# Substitutions in a nanobody directed at SdhE

A glutamate stands out on one helix of SdhE, a charged side chain beside a largely hydrophobic stretch of surface. This FAD assembly factor from Alphaproteobacteria is our target, and the binder is a nanobody of 118 residues. Every structure and outcome here is an estimate from computational prediction, and none has been measured.

Target sequence: MIEENRLRRLKFRAWHRGTKEADLMVGGFFDAHAASFTEEQADLFEALLEEEDVDIMAWAIGVAPCPARYEGAMMDAMRKLDYVPIAK

Starting nanobody: QVQLVESGGGLVQPGGSLRLSCVDSRSTGGYFILNWYRQAPGKERELVAALLSSGLAFYADSVKGRFTISRDNAKNTVYLQMRDLKPEDTAVYYCNLLLLGSGERAPWGQGTQVTVSS

A model of the two together, with the target as the first chain:
């Protein structure tokens, strides 16, 4: 069970990346999946937030492999790209 | 329905150039990724270039610096400009579109063959 204040801080960081595309992909993923995070997945997501946004996007798009530590169910879900908010 | 038609492939010598084209027969609004994949015989299809609807482009390391993805919005056409072609680039090239949000992917086309041989 992830503590509520932790989730709130992760949500803020996920949505405040500094570019619209990164906000939508990272923040959109968080909003769609965070309720089902295990403690391990929350730790992994928090580590991911420290990576460069262009790298995160390249891994999620699938044009570059991600570091092995991120491979798994969470990255598989990120690669589906079915959580990015559609404009209007 | 999204209809993507690839063209521009051919036989070139190493070091040569080609520009692939992909015509999207419908107007596309919203957020999407336009992609070029390639598949060599006996290998898995691999993503080589991606262009976000915002204009941000991404490339596989194997083609970075040699390939350029672009779009002409007036013509609804995506291009893959390939330079300094190598025998390793020999493959069928496929254009594809992924709708962000739904995750829906356009049907695969027939592709266009690129052969790099001396």
């Amino acid at each position: 069970m992830i503590e509520e204040n932790r989730l709130r801080r992760l949500k803020f960081r996920a949505w405040h990346r500094g570019t619209k595309e990164a906000d939508l992909m990272v923040g959109g993923f968080f909003d769609a999946h965070a309720a089902s995070f295990t403690e391990e997945q929350a730790d992994l997501f928090e580590a991911l937030l420290e990576e460069e946004d262009v790298d995160i996007m390249a891994w999620a798009i699938g044009v570059a492999p991600c570091p092995a530590r991120y491979e798994g169910a969470m990255m598989d879900a990120m690669r589906k790209l079915d959580y990015v908010p559609i404009a209007k | 329905q999204v209809q993507l038609v690839e063209s521009g492939g051919g036989l070139v010598q190493p070091g040569g150039s080609l520009r692939l084209s992909c015509v999207d027969s419908r107007s596309t609004g919203g957020y999407f990724i336009l992609n070029w994949y390639r598949q060599a015989p006996g290998k898995e299809r691999e993503l080589v270039a991606a262009l976000l609807s915002s204009g941000l482009a991404f490339y596989a390391d194997s083609v970075k610096g040699r390939f350029t993805i672009s779009r002409d919005n007036a013509k609804n056409t995506v291009y893959l400009q390939m330079r300094d072609l190598k025998p390793e680039d020999t493959a069928v090239y496929y254009c594809n579109l992924l709708l962000l949000g739904s995750g829906e992917r356009a049907p695969w086309g027939q592709g266009t063959q690129v052969t790099v041989s001396s």

Numbering runs sequentially along each chain, without an antibody scheme. At the start, the target's Glu21 meets the binder's Leu52 and Ser54. The binder's Phe58, Ile33 and Leu47 gather around target Ile61, its Tyr31 rests on target Leu24, and its CDR3 loop lies along target Leu81 and Val84.

Each variant is compared with its parent, the best design so far. Substituted residues always belong to the binder.

## Gly101 to Asp

Gly101, in CDR3, makes a backbone hydrogen bond with target Leu81. Think of aspartate here as a predicted upgrade to binding, and this variant becomes the parent.

Asp101 only grazes target Leu24, Val84 and Pro85. Elsewhere, binder Ile33, Leu52 and Leu100 gain packing on target Met25, Met57 and Glu21, respectively, although Leu100 leaves target Leu81 and Val84. The benefit probably comes from this rearrangement.

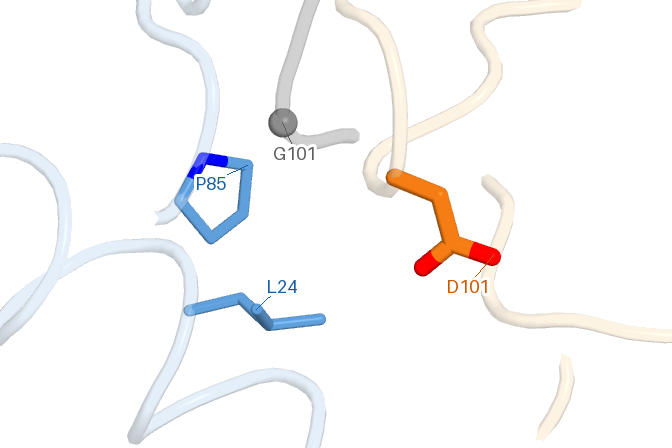
Gly101 to Asp near target Leu24 and Pro85, with the old binder laid onto the new pose, the old residue gray, the new orange and target residues blue. Only one of the repeated predictions is pictured each time, with dashes for its possible hydrogen bonds; the text counts only contacts that most of the models share.

## Leu99 to Trp and Asp101 to Gly

In CDR3, Leu99 has no steady target contact, while Asp101 brushes target Leu24, Val84 and Pro85. The predicted change in binding is a decrease, so the parent stays.

Trp99 finds no partner. Gly101 forms a backbone hydrogen bond with target Val84, but the packing just gained elsewhere disappears. This is consistent with undoing the previous substitution, though tryptophan may contribute.

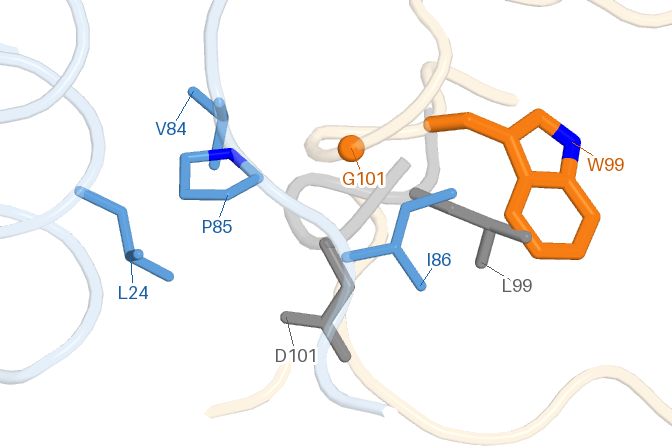
Leu99 to Trp and Asp101 to Gly, with target Leu24, Val84, Pro85 and Ile86.

## Ser54 to Thr and Arg105 to Asn

Ser54, in CDR2, hydrogen-bonds through its backbone to target Glu21, and Arg105, in CDR3, bonds to the backbone of target Lys80. With both substitutions applied, predicted binding is greatly reduced, and the parent is kept.

Thr54 preserves its bond and adds packing, but the shorter Asn105 loses steady contact. Binder Phe58 also leaves target Val54. Either substitution could be responsible.

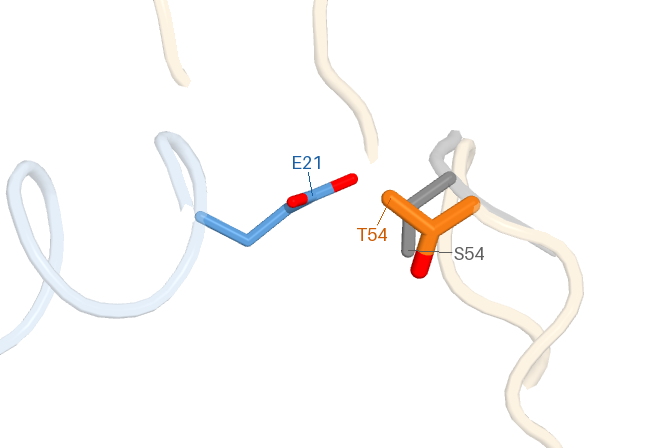
Ser54 to Thr beside target Glu21.

## Tyr31 to Thr and Gly103 to Val

Tyr31, in CDR1, packs against target Lys20 and Leu24, while Gly103, in CDR3, skims target Leu81. The variant is predicted to bind about as tightly as the parent, which is retained.

Thr31 keeps both partners and adds target Glu21, and Val103 lies against target Asp82, Tyr83 and Val84. The added contacts may simply offset the loss of the aromatic ring.

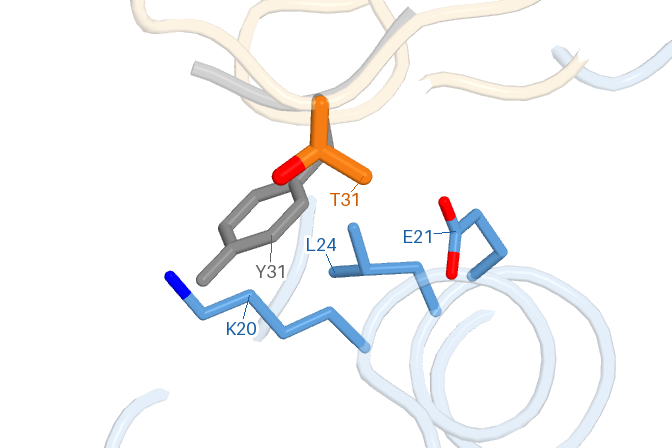
Tyr31 to Thr with target Lys20, Glu21 and Leu24.

## Ile33 to Val and Asp101 to His

Ile33, in CDR1, packs against target Met25 and Ile61, and Asp101 lightly touches target Leu24, Val84 and Pro85. Against the parent, the computed outcome is negative for binding, and the variant is dropped.

Val33, one carbon smaller, keeps Ile61 but loses Met25, while His101 only brushes Val84. Thinner hydrophobic packing is a plausible cause, but the two effects cannot be separated.

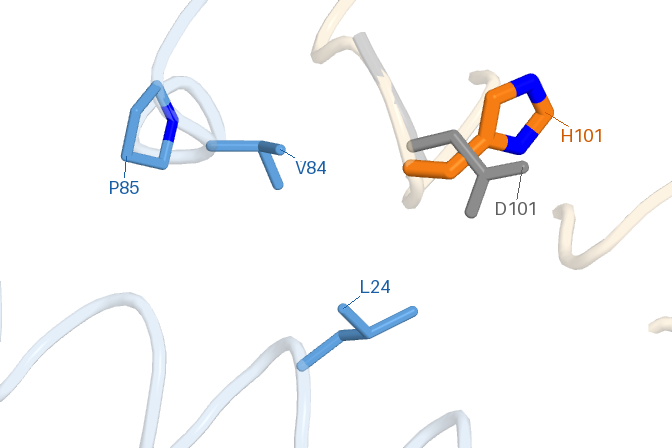
Asp101 to His with target Leu24, Val84 and Pro85.

## Leu56 to Ile and Ser102 to Ala

Leu56, in CDR2, grazes target Val54 and Met57, and Ser102, in CDR3, grazes target Val84. Introducing the pair leaves predicted affinity essentially unchanged, so the parent stands.

Ile56 now brushes target Thr19, and Ala102 stays near Val84. Conservative changes at such marginal contacts probably matter little.

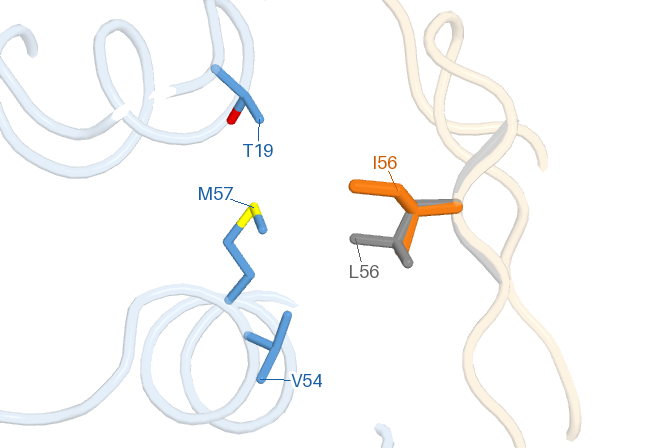
Leu56 to Ile with target Thr19, Val54 and Met57.

## Ser53 to Asn

Ser53, in CDR2, hydrogen-bonds to target Glu21. Asparagine here amounts to a large downgrade in predicted binding and is not kept.

Asn53 scarcely touches the glutamate. Binder Tyr31 also loses target Lys20 and Leu24, and binder Leu100 loses target Met25. Asparagine apparently gives up a hydrogen bond without supplying packing in exchange.

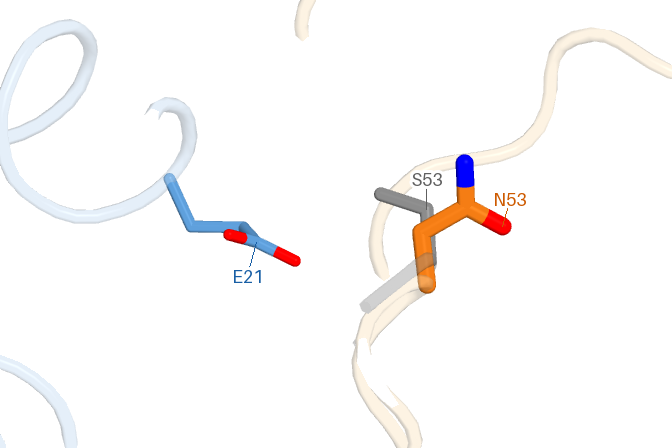
Ser53 to Asn beside target Glu21.

## Phe58 to Ala and Gly103 to Pro

Phe58, in CDR2, covers target Val54, Met57, Ala58, Ile61 and Val63, whereas Gly103 barely reaches target Leu81. The predicted change in binding is a steep decrease, and the parent remains.

The variant cannot be placed reliably on the target, so its contacts are unknown. Alanine removes a broad hydrophobic surface and proline restricts the CDR3 backbone; either could be disruptive.

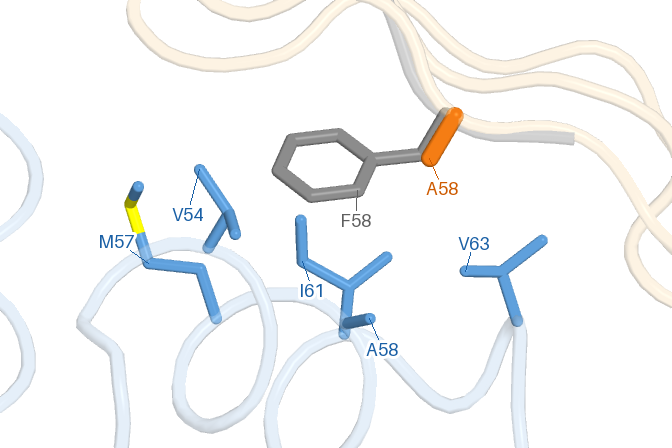
Phe58 to Ala, laid onto the parent's pose, with target Val54, Met57, Ala58, Ile61 and Val63.

## Ser53 to Phe and Asp101 to Gly

Ser53 hydrogen-bonds to target Glu21, and Asp101 skims target Leu24, Val84 and Pro85. With these substitutions applied, predicted binding is enhanced, and the variant becomes the parent.

The pose shifts. Phe53 packs against Glu21 and Leu24, Gly101 brushes target Leu81 through Val84, and binder Tyr31 gains target Val84, Pro85 and Ala87. A ring can cover leucine and the nonpolar stem of glutamate, which may repay the lost hydrogen bond. Glycine may help the loop adjust, so credit belongs to the pair.

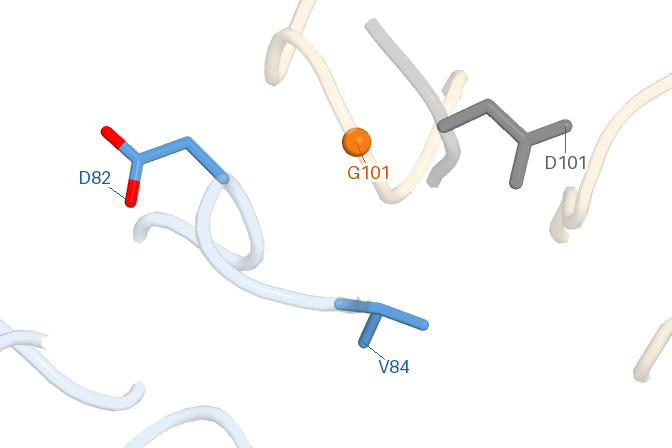
Asp101 to Gly near target Asp82 and Val84, with the old binder laid onto the new pose.

## Tyr59 to Arg and Gly101 to Val

Tyr59, in CDR2, grazes target Val63, and Gly101 lies loosely along target Leu81 through Val84. This variant is predicted to bind far less tightly than the parent and is discarded.

Arg59 remains marginal and Val101 packs against target Ile86, but binder Tyr31 loses target Lys20, Val84 and Pro85. Those losses may outweigh the gain, whichever substitution causes them.

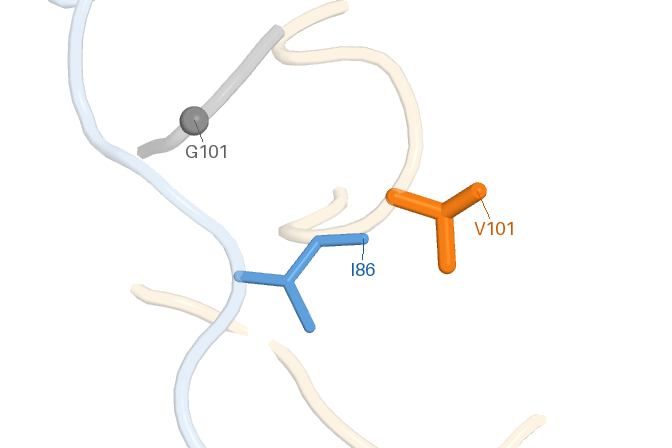
Gly101 to Val near target Ile86, with the old binder laid onto the new pose.

## Gly30 to Asp

Gly30, in CDR1, has no steady target contact. The computed outcome for aspartate is negative for binding, leaving the parent in place.

Asp30 finds no partner either, yet the pose shifts. Binder Tyr31 leaves target Lys20, Leu24 and Val84, while binder Phe32 moves onto target Met25 and Val84. Glycine may permit a loop shape that positions the tyrosine.

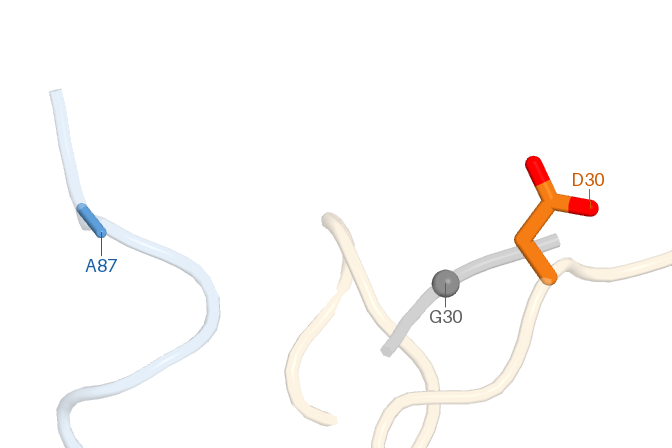
Gly30 to Asp with target Ala87.

## Phe58 to Val

Phe58 now spans target Val54, Met57, Ala58 and Ile61. Introducing valine sharply lowers predicted affinity, so the parent is retained.

The binder's Val58 reaches only target Ala58 and Val63, and binder Leu100 loses its backbone hydrogen bonds with target Tyr83 and Val84. Hydrophobicity alone seems insufficient, as this patch appears to need the breadth of a ring.

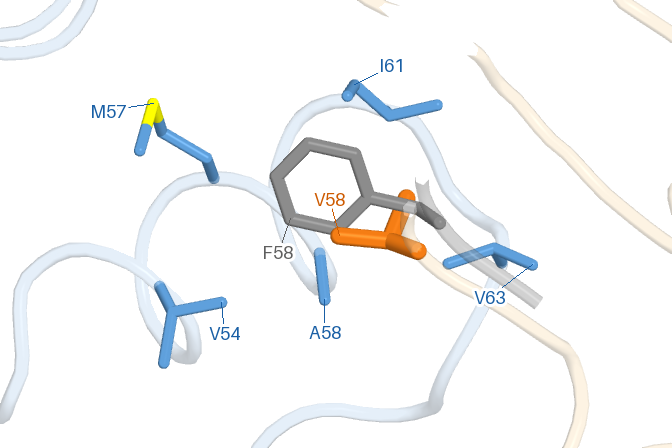
Phe58 to Val with target Val54, Met57, Ala58, Ile61 and Val63.

## Ile33 to Glu

Ile33 rests against target Ile61. Think of glutamate here as a major predicted downgrade to binding, which is not carried forward.

Glu33 barely meets target Ile61 and Leu81, the pose shifts, and binder Tyr31 loses target Lys20, Leu24 and Val84. A carboxylate is probably costly among hydrophobic side chains that cannot replace its bonds to water.

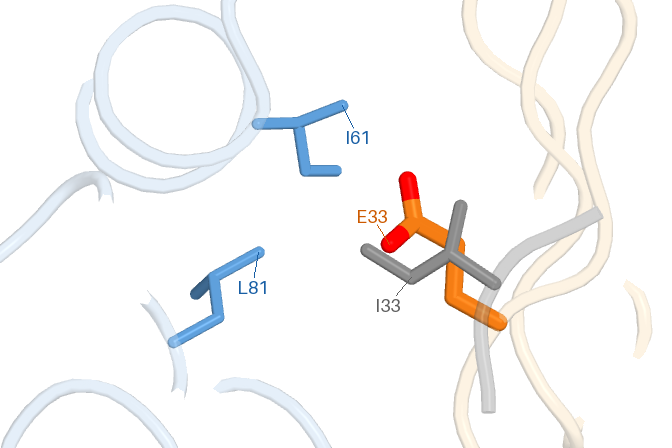
Ile33 to Glu with target Ile61 and Leu81.

## Leu98 to Lys and Gly101 to Asp

In CDR3, Leu98 packs against target Leu81, and Gly101 skims target Leu81 through Val84. The predicted change in binding is an increase, making this variant the parent.

Lys98 keeps the Leu81 packing and adds a hydrogen bond to the backbone of target Lys80, a dual role suited to a long carbon chain tipped with an amine. Asp101 packs against target Ile86, and binder Leu52 gains target Met25. Either substitution, or both, may supply the benefit.

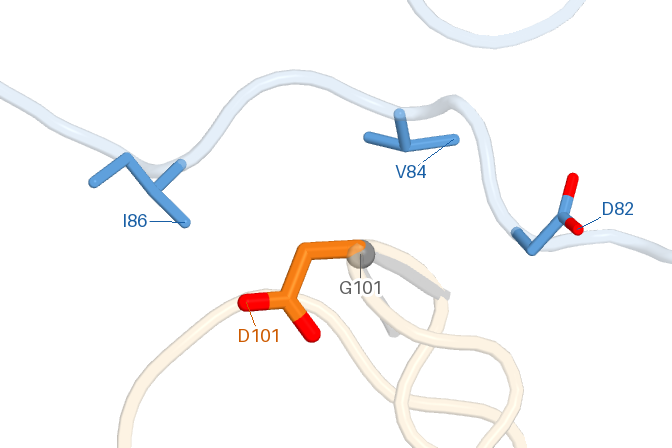
Gly101 to Asp with target Asp82, Val84 and Ile86.

## Ile33 to Leu and Leu56 to Ser

Ile33 packs against target Ile61, and Leu56 now lies against target Glu21. With both replaced, predicted binding is greatly reduced, and the parent stays.

Leu33 keeps Ile61 and Ser56 hydrogen-bonds to Glu21, so the local contacts do not explain the size of the drop. It may reflect binder Tyr31 losing target Lys20 and Leu24.

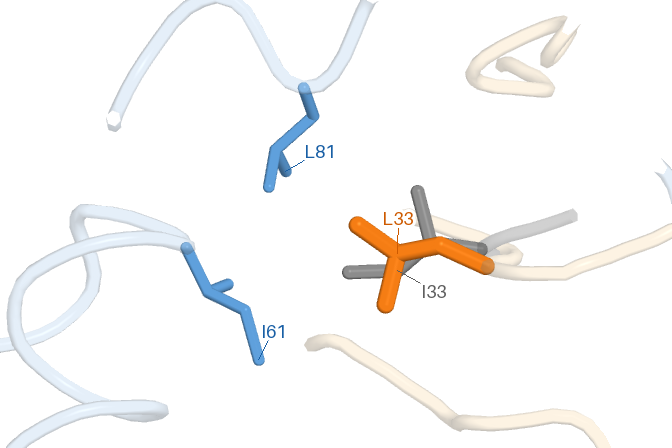
Ile33 to Leu with target Ile61 and Leu81.

## Lys98 to Glu and Ser102 to Tyr

Lys98 bonds to the backbone of target Lys80 and packs against target Leu81, while Ser102 grazes target Asp82. The variant is predicted to bind far less tightly than the parent and is set aside.

Neither new residue makes steady contact, and binder Leu100 loses its backbone bond with target Tyr83. Glutamate cannot donate the hydrogen bond that lysine does, though tyrosine may share the blame.

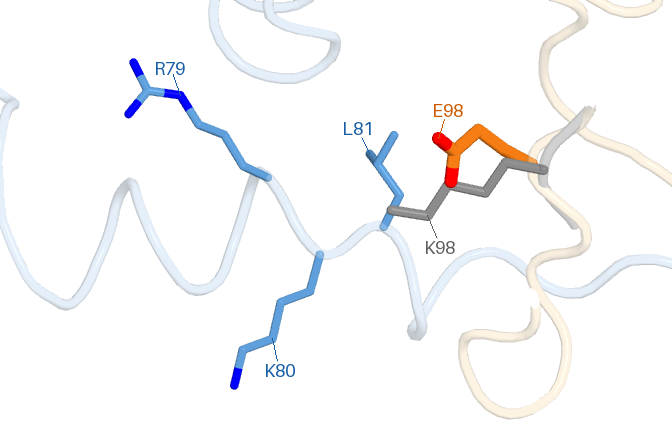
Lys98 to Glu with target Arg79, Lys80 and Leu81.

## Lys98 to Asp

Here Lys98, with its contacts to target Lys80 and Leu81, is replaced alone. The computed outcome is strongly negative for binding, and the parent is kept.

Asp98 only brushes Leu81, and binder Tyr31 loses target Lys20 and Leu24. An acid might seem attractive near target Arg79 and Lys80, but the partner here is a backbone carbonyl, which probably favors a donor with enough reach.

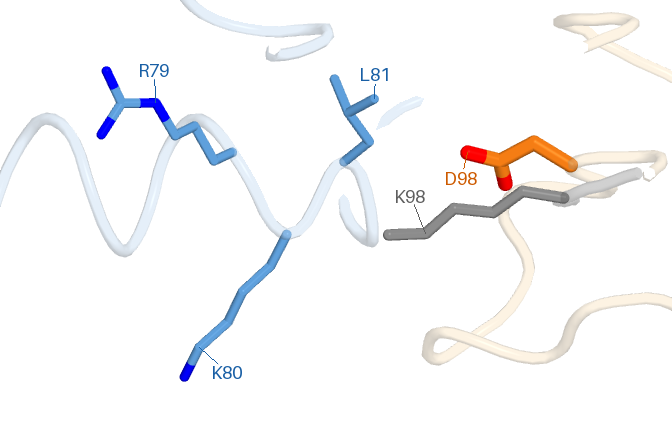
Lys98 to Asp with target Arg79, Lys80 and Leu81.

## The final design

The best design carries Ser53 to Phe, Leu98 to Lys and Gly101 to Asp. It is predicted to bind far better than the starting nanobody, with a confidently modelled interface.

Final sequence: QVQLVESGGGLVQPGGSLRLSCVDSRSTGGYFILNWYRQAPGKERELVAALLFSGLAFYADSVKGRFTISRDNAKNTVYLQMRDLKPEDTAVYYCNLKLLDSGERAPWGQGTQVTVSS

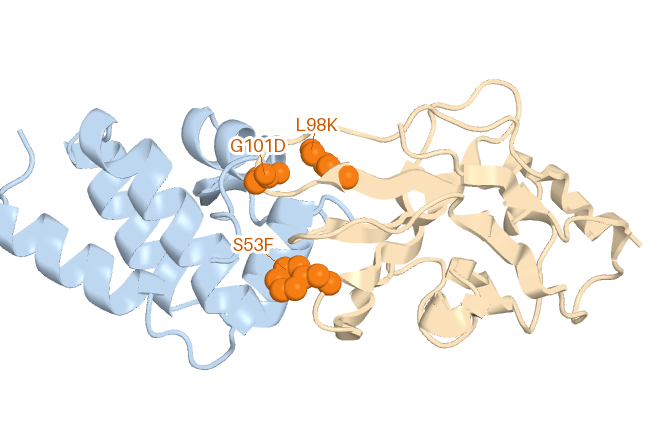
The final complex, with the target pale blue, the binder pale orange and side chains that differ from the start as orange spheres.

## What SdhE wants from a binder

The predictions favor broad hydrophobic cover around target Ile61, with an aromatic ring at binder position 58, supported by Ile33 and Leu47. Around target Glu21, they favor packing from binder Leu52, Phe53, Ser54 and Leu56. Binder Tyr31 bridges target Lys20 and Leu24 to the loop bearing Val84, and many weaker variants lose part of this bridge.

Along that target loop, the predictions favor a long hydrogen-bond donor at binder position 98, backbone pairing from Leu100 to target Tyr83 and Val84, and Asp101 beside target Ile86, although the preference at 101 may depend on the pose.

They disfavor acids at binder positions 30, 33 and 98, asparagine at 53 and a small side chain at 58. A new local contact is best judged alongside whatever the rest of the interface gives up.